Q: What stands out at this site on the DUF465 domain-containing protein from a Bdellovibrionales bacterium?

A: A histidine on a helix, which the starting nanobody meets with two aromatic rings and two hydrogen bonds. All structures and binding effects here are computed, not measured.

Q: The target sequence is MSDSEHDLVSEFPEFRDKIHDLKVTDGHFRALFERYHEVNKLVMAAEHRTQPMSEEEEGKLRKERMQLKDDLYSILTTESS

The starting nanobody is QVKLEESGGGLVQAGGSLRLSCAASGSTSSIDRIGWFRQAPGKEREFVADISIALGFTYYADSVKGRFTIYRDNYKNTVYLQMNSLKPEDTAVYYCNALIRGERGRYWGQGTQVTVSS

Computed backbone of the complex, before any changes:
Amino acid sequence: MSDSEHDLVSEFPEFRDKIHDLKVTDGHFRALFERYHEVNKLVMAAEHRTQPMSEEEEGKLRKERMQLKDDLYSILTTESS
Amino acid sequence: QVKLEESGGGLVQAGGSLRLSCAASGSTSSIDRIGWFRQAPGKEREFVADISIALGFTYYADSVKGRFTIYRDNYKNTVYLQMNSLKPEDTAVYYCNALIRGERGRYWGQGTQVTVSS
């Protein structure tokens, strides 16, 4: 599956419906989701060596991807405070 | 646990600038992101900007891109929102928000009023 929206659903299938809902209704979730998609695409391109990228740049993007995934999960599991 | 204190709000003319501050205290090592939301009278609270605390990545709502800048201090305990080219539609109560790993929740400040007069 090449659609990045499915990449997050693949990671958290139990939240499929909530992911789709929040992407439409929550501007914060949407901003993080769109960046997750962009970063994942850049990292995949670097892994397949289709774009030049230094080890430092790739490492920074991989760290961002991991943090975004954790942040998105925290939002998906959040109850209102 | 985590306390957030906002400051820097006030009254400003359209086209002017303000800087908001959000000071975090308590169990700050568990904070993943600190950011700002705003709520105008009669509207829903909306995302403005945030920053990841450990790595410094920033994200902005489309309505504020190019006008607002979020950043943190050397010790990463205070987050600032520099608001330039302010418009009357930026008038709102601005709330600081922290996203906490492990507790799976958000903490909110009490809010600071920003009023932009035409």

How are they numbered?

A: Sequentially along each chain, not by an antibody scheme. That histidine is target His28, and the rings are nanobody Phe37 and Phe47. Every edit is to the nanobody, and each variant is compared with the parent, the best design so far.

Q: What do p.Tyr59Asn and p.Arg106Ser do?

A: In CDR2, Tyr59 rests against target Leu32, Arg35 and Leu68 and hydrogen-bonds to Glu64. In CDR3, Arg106 hydrogen-bonds to target His28. Predicted binding is weaker, with no reliable pose. Shortening both side chains may give up two anchors at once.

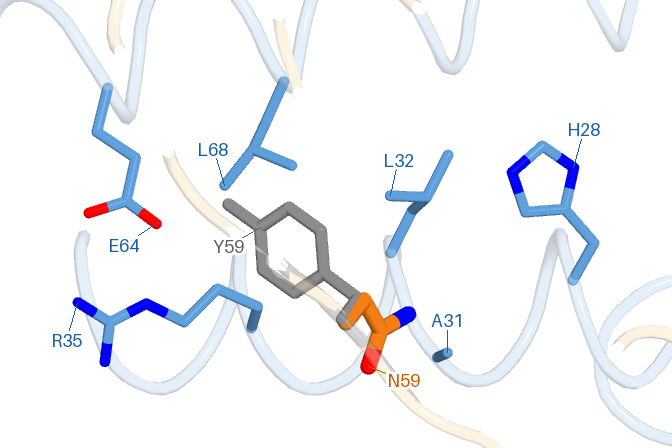
The edit p.Tyr59Asn, overlaid on the parent's pose near target Leu32, Arg35 and Glu64, with the old side chain gray, the new orange and target residues blue. The close-ups each come from a single predicted structure, whose polar contacts are dashed; the text follows the consensus of the predictions, so the two can differ.

Q: And p.Phe57Tyr with p.Arg101Val?

A: Phe57 in CDR2 lies against target Glu64, while Arg101 in CDR3 grazes target Ser74. The pair weakens predicted binding. Its placement is uncertain, so neither the added hydroxyl nor the lost charge can be blamed.

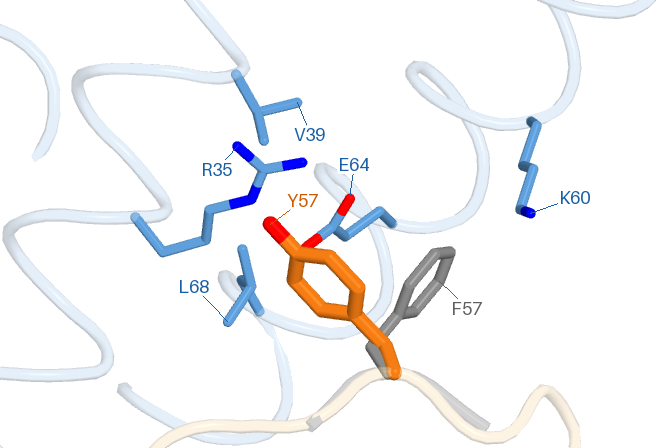
Overlay of p.Phe57Tyr near target Lys60 and Glu64.

Q: What if p.Phe57Tyr comes with p.Asp50Gly?

A: Besides changing the ring beside target Glu64, this removes CDR2's hydrogen bond from Asp50 to target His28. Binding is predicted to be weaker, and no clear pose emerges. Glycine has no side chain to replace that bond, which may contribute.

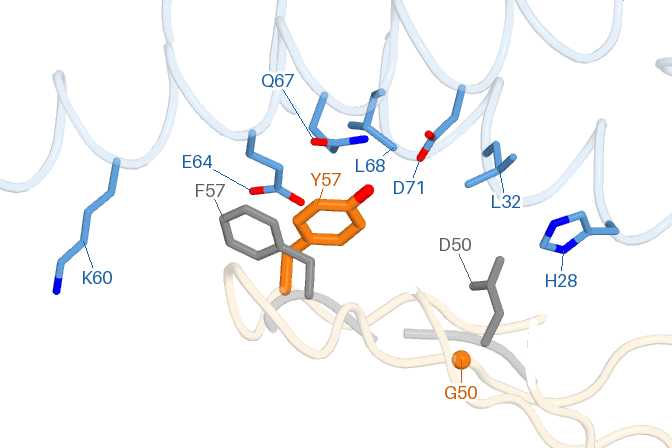
The edits p.Phe57Tyr and p.Asp50Gly with target His28 and Glu64.

Q: How about p.Ser52His and p.Tyr59Asp?

A: Ser52 in CDR2 touches target Gln67, and Tyr59 spans target Leu32, Arg35, Glu64 and Leu68. The prediction is weaker binding, without a dependable pose. Histidine could crowd Gln67, or aspartate could repel Glu64.

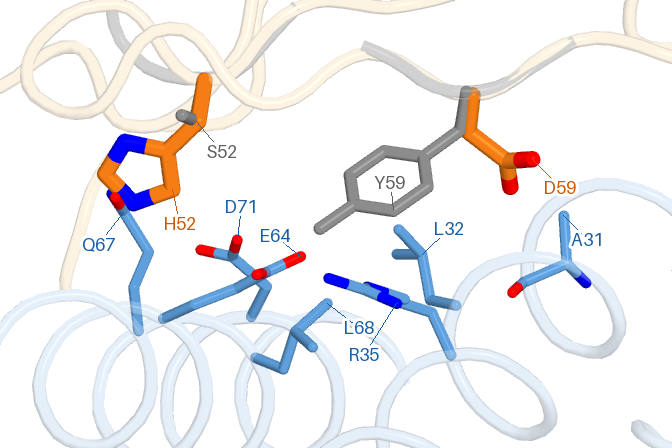
Overlay of p.Tyr59Asp and p.Ser52His near target Arg35, Glu64 and Gln67.

Q: What about p.Phe57Tyr with p.Tyr59Arg?

A: Both original rings contact target Glu64, and Tyr59 also covers the two target leucines. Predicted binding comes out weaker, and the docking is unresolved. Arginine might suit Glu64, but it could also bring positive charge near target Arg35.

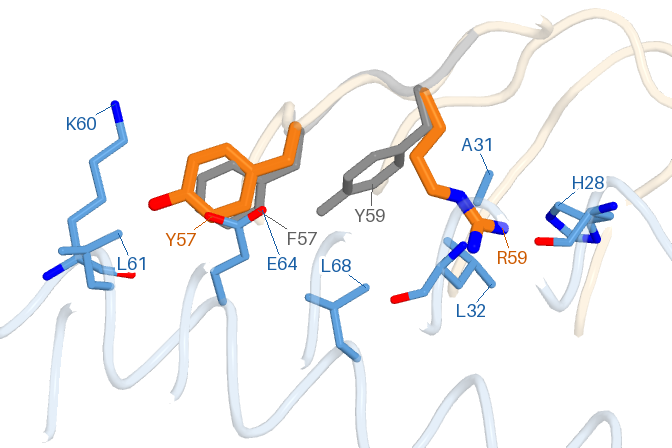
Overlay of p.Tyr59Arg and p.Phe57Tyr near target Leu32, Glu64 and Leu68.

Q: And p.Tyr59Phe with p.Gly105Asp?

A: Tyr59 has its hydrogen bond to target Glu64, and Gly105 in CDR3 just brushes target Thr78. This variant has weaker predicted binding and no trustworthy pose. Phenylalanine keeps the ring but drops the hydroxyl, while replacing glycine may restrict the loop. Either could matter.

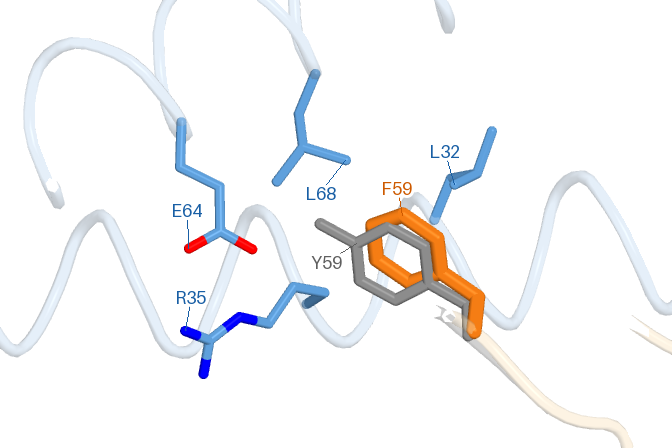
Overlay of p.Tyr59Phe near target Leu32, Arg35, Glu64 and Leu68.

Q: What follows from p.Arg33Lys and p.Gly105Val?

A: Arg33 in CDR1 leans on target Leu32 and forms a salt bridge with Asp71. Gly105 skims target Thr78. Predicted binding is weaker, with the pose unsettled. Lysine keeps the charge but lacks arginine's flat, hydrogen-bonding tip, and valine may stiffen CDR3.

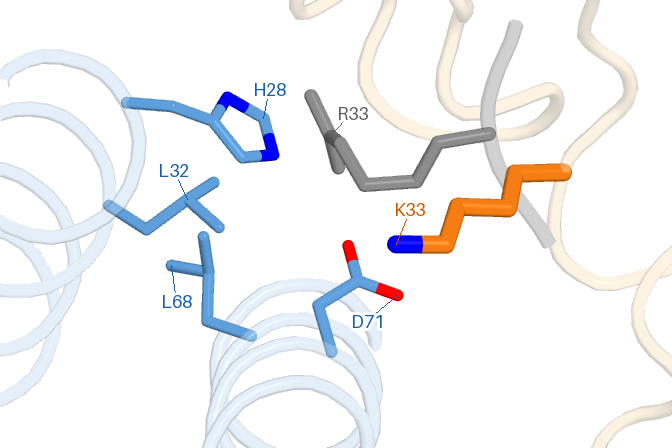
The edit p.Arg33Lys with target Leu32 and Asp71.

Q: What do p.Asp32Leu and p.Arg104Ser do?

A: Asp32 in CDR1 sits close to the like charge of target Asp71. Arg104 in CDR3 lies against target Thr77 and has a backbone hydrogen bond with Thr78. Predicted binding is much stronger, and this becomes the parent.

Nanobody Leu32 now meets target Asp70. Ser104 has no steady contact, but Ile100 and Gly102 gain backbone hydrogen bonds with target Ser74. Relieved repulsion and a resettled CDR3 are both plausible causes, and the pair does not separate them.

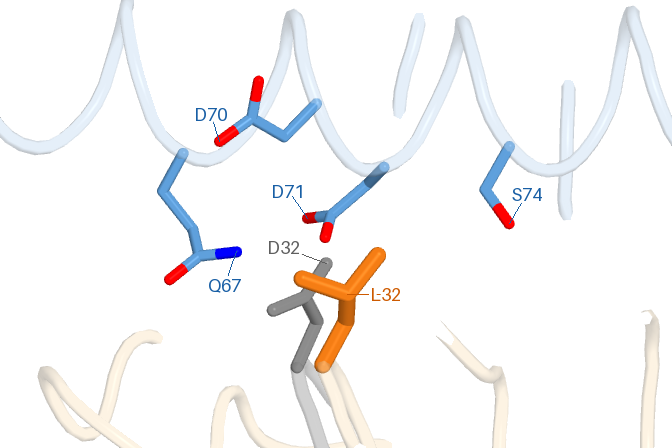
The edit p.Asp32Leu with target Asp70, Asp71 and Ser74.

Q: From there, what about p.Leu32Arg and p.Arg33Lys?

A: Nanobody Leu32 touches target Asp70, and Arg33 bridges to Asp71. The prediction is much weaker binding, with no credible pose. Extra positive charge looks suited to those aspartates, but it may not make up for losing the geometry of Arg33.

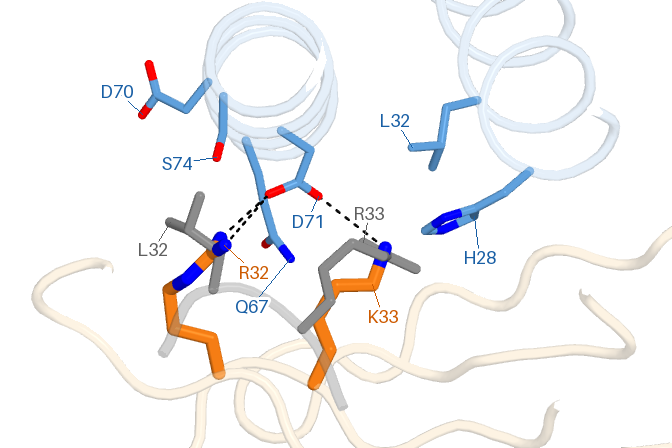
The edits p.Arg33Lys and p.Leu32Arg with target Leu32, Asp70 and Asp71.

Q: And p.Phe57Trp with p.Leu99Ile?

A: Phe57 now lies along target Lys63 and Glu64. Leu99 in CDR3 nestles against target Asp71, Ser74 and Ile75. Predicted binding weakens sharply, and placement is unreliable. The larger ring, or isoleucine's branch next to the backbone, may fit poorly against the helix.

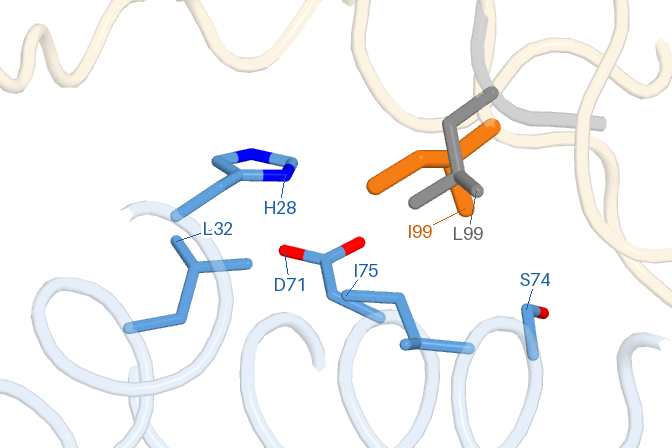
The edit p.Leu99Ile with target Asp71, Ser74 and Ile75.

Q: How do p.Leu99His and p.Arg106Tyr fare?

A: Leu99 covers target Ile75 and its neighbours, and Arg106 hydrogen-bonds to target His28. Binding is predicted to be far weaker, with no settled pose. A polar ring may be a poor partner for Ile75, and tyrosine may not reproduce arginine's bond.

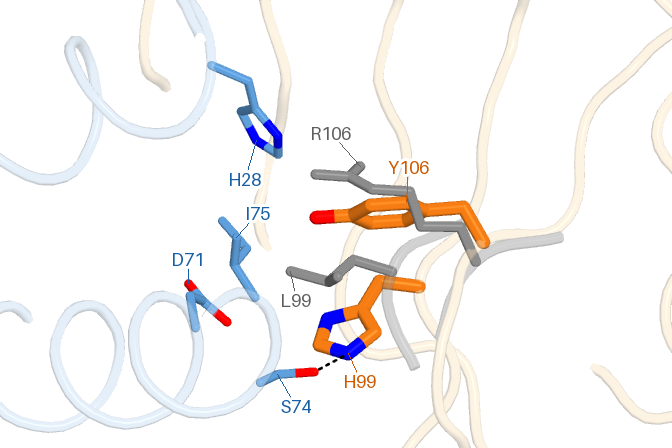
The edits p.Leu99His and p.Arg106Tyr with target His28 and Ile75.

Q: What about p.Asp50Tyr and p.Arg101Tyr?

A: Asp50 bonds to target His28, and in this parent Arg101 forms a salt bridge with target Asp70. Much weaker binding is predicted, and the pose is uncertain. Two charged partners give way to bulky neutral rings, which could cost both interactions.

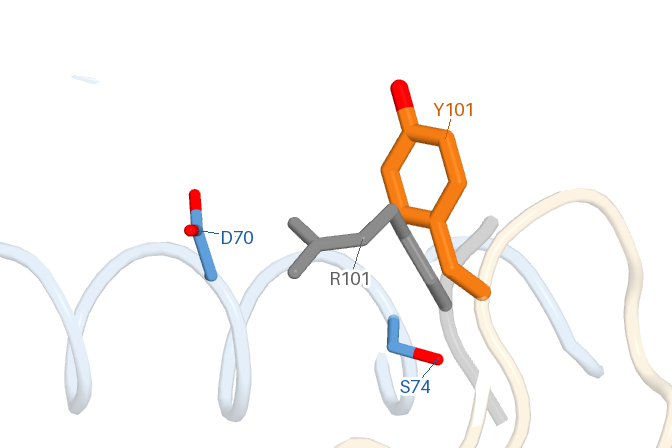
Overlay of p.Arg101Tyr near target Asp70 and Ser74.

Q: And p.Phe57Lys with p.Tyr59Val?

A: Phe57 contacts target Lys63 and Glu64, while Tyr59 reaches target Leu32, Arg35, Glu64 and Leu68. Predicted binding is stronger, so both edits carry forward.

Lys57 lies against target Glu64, Val59 meets target Ala31 and Leu32, and nanobody Leu55 gains contact with target Gln67. Lysine may complement the acid, though no salt bridge appears, and valine suits a small nonpolar patch. Neither earns the credit alone, but the tyrosine is evidently replaceable in this combination.

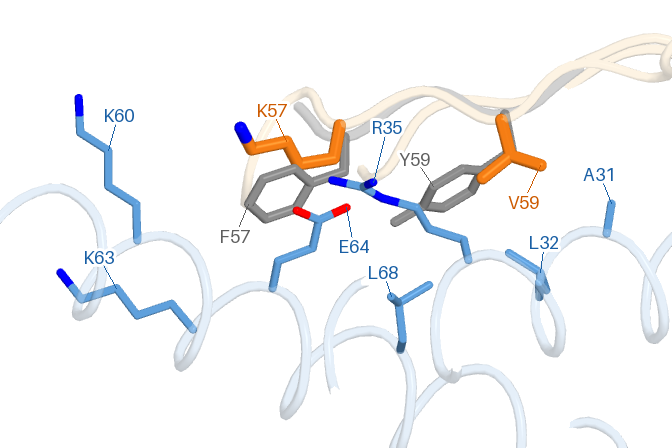
The edits p.Tyr59Val and p.Phe57Lys with target Ala31, Leu32 and Glu64.

Q: What do p.Arg33Leu and p.Ser104Leu do?

A: Arg33 still engages target Leu32 and Asp71, whereas Ser104 has no lasting contact. Predicted binding is far weaker, without a convincing pose. Leucine cannot form the salt bridge, a likely cost, although the CDR3 edit may add to it.

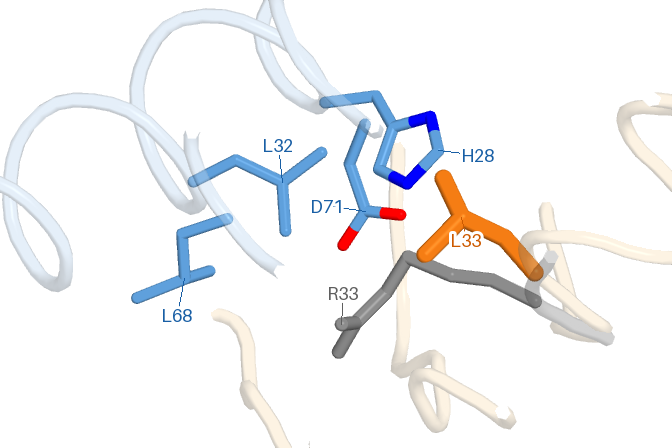
Overlay of p.Arg33Leu near target Leu32 and Asp71.

Q: How about p.Leu55Ile and p.Leu99Phe?

A: Leu55 in CDR2 rests on target Lys63 and Gln67, and Leu99 on target Asp71 and Ile75. The pair makes predicted binding much weaker.

Ile55 touches target Glu64 and Gln67, and Phe99 adds target Ser74 to its contacts, but Ile100 loses its backbone hydrogen bond with Ser74. The ring may nudge CDR3 out of position, though these contacts hardly explain so large a drop.

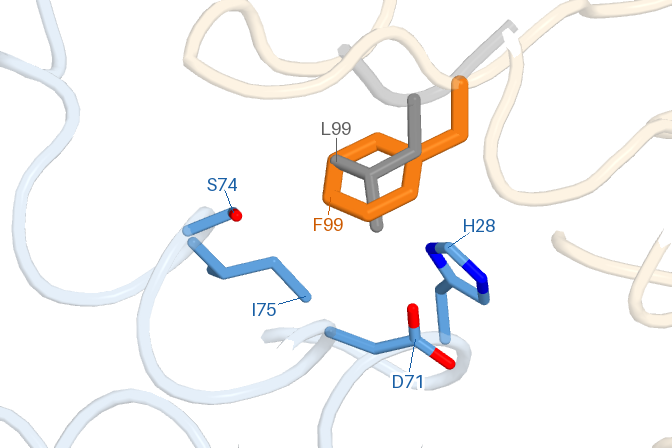
The edit p.Leu99Phe with target Asp71, Ser74 and Ile75.

Q: And p.Leu32Asp with p.Ile100Leu?

A: Nanobody Leu32 now only grazes target Gln67, Asp70, Asp71 and Ser74, while Ile100 has its backbone bond with Ser74. Predicted binding is much weaker, and the docking is unclear. Returning an acid beside two target aspartates probably restores repulsion, though the change at 100 could also disturb the loop.

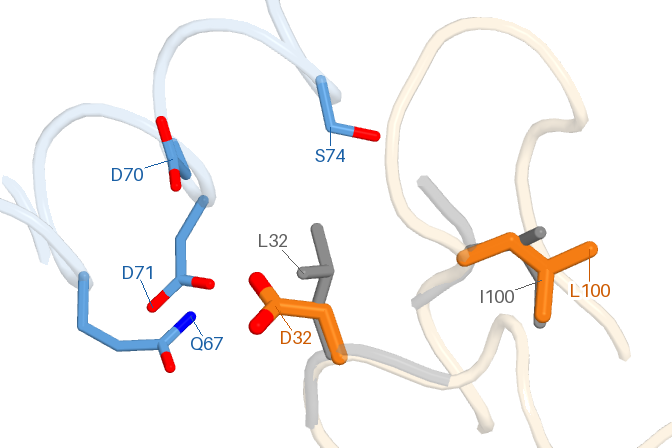
Overlay of p.Leu32Asp and p.Ile100Leu near target Asp70, Asp71 and Ser74.

Q: What about p.Leu32Val with p.Arg33Leu?

A: Nanobody Leu32 makes those same glancing contacts, and Arg33 pairs with target Asp71. The result is far weaker predicted binding and no firm pose. Every variant replacing Arg33 has lost ground, which points to its salt bridge, although each carries a second edit.

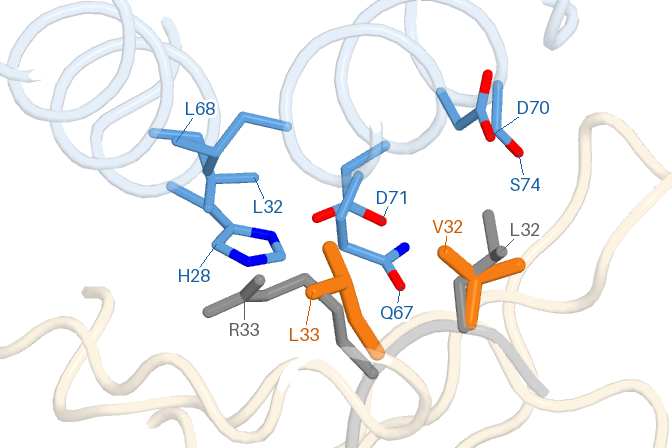
Overlay of p.Arg33Leu and p.Leu32Val near target Leu32, Asp70 and Asp71.

Q: And p.Leu32Asn with p.Asn97Phe?

A: Nanobody Leu32 sits loosely by the target aspartates, and Asn97 in CDR3 has no steady partner. Binding is predicted to be stronger, making this the parent.

Asn32 hydrogen-bonds to target Asp71, and Phe97 settles against target His28. Glu103 gains a backbone hydrogen bond with target Ser74, and Ser104 bonds to target Thr77. There are costs: the Ile100 bond, the Arg101 salt bridge and Val59's contact with target Leu32 disappear, and Lys57 nears the like charge of target Arg35. A neutral donor for the acid and another ring for the histidine may together outweigh them.

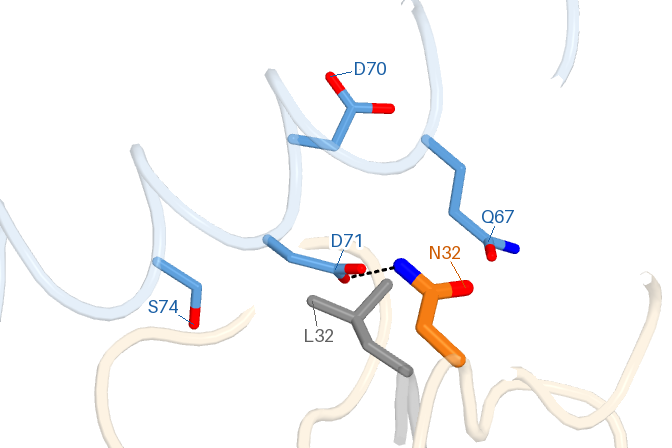
The edit p.Leu32Asn with target Asp70, Asp71 and Ser74.

Q: What do p.Glu103Asp and p.Gly105Asn do?

A: Both CDR3 residues have backbone hydrogen bonds with target Ser74, and Gly105 has another with Thr78. Predicted binding is weaker, so the parent stays.

Asp103 only brushes Ser74, and Asn105 only brushes Thr78. Ser104 trades its bond with target Thr77 for a backbone bond with Thr78. Val59 gains contact with target Arg35, and Lys57 is no longer close to that charge, apparently without compensating. The loop may need glycine's flexibility to hold its bonds.

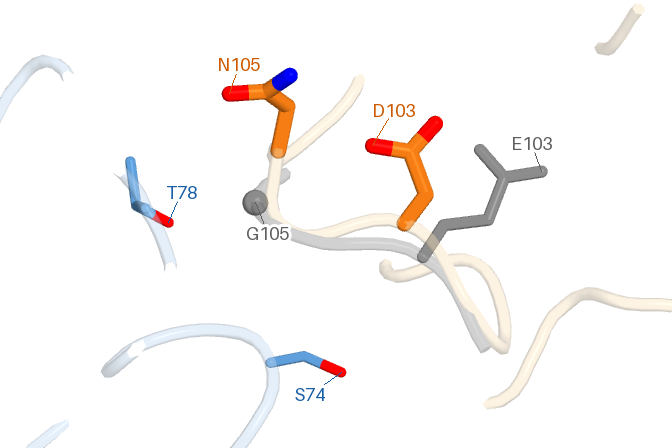
The edits p.Gly105Asn and p.Glu103Asp with target Ser74 and Thr78.

Q: Which design is best overall?

A: The one carrying p.Asp32Asn, p.Phe57Lys, p.Tyr59Val, p.Asn97Phe and p.Arg104Ser. Its predicted binding is much stronger than the start's, and its interface is modelled with confidence.

Its sequence is QVKLEESGGGLVQAGGSLRLSCAASGSTSSINRIGWFRQAPGKEREFVADISIALGKTVYADSVKGRFTIYRDNYKNTVYLQMNSLKPEDTAVYYCFALIRGESGRYWGQGTQVTVSS

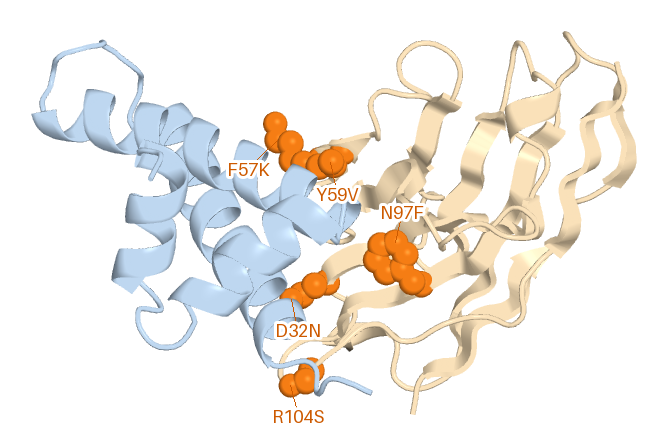
The final complex, with the target pale blue, the nanobody pale orange and side chains that differ from the start as orange spheres.

Q: What does this target want from a binder?

A: The predictions favor surrounding target His28 with aromatic rings at nanobody positions 37, 47 and 97, plus hydrogen bonds from Asp50 and Arg106, which also forms a salt bridge with target Asp26. At target Asp71, they favor arginine at 33 and a neutral residue at 32, with asparagine supplying a hydrogen bond.

In CDR2, they favor lysine at 57 beside target Glu64, together with valine at 59 by target Ala31. In CDR3, they favor leucine at 99 against target Ile75, and serine at 104 and glycine at 105 in a loop that bonds along target Ser74, Thr77 and Thr78.

They disfavor an acid at 32, tyrosine or tryptophan at 57, and replacing Arg33, Asp50, Leu99, Gly105 or Arg106. Because the edits come in pairs, each preference for a single position remains an inference.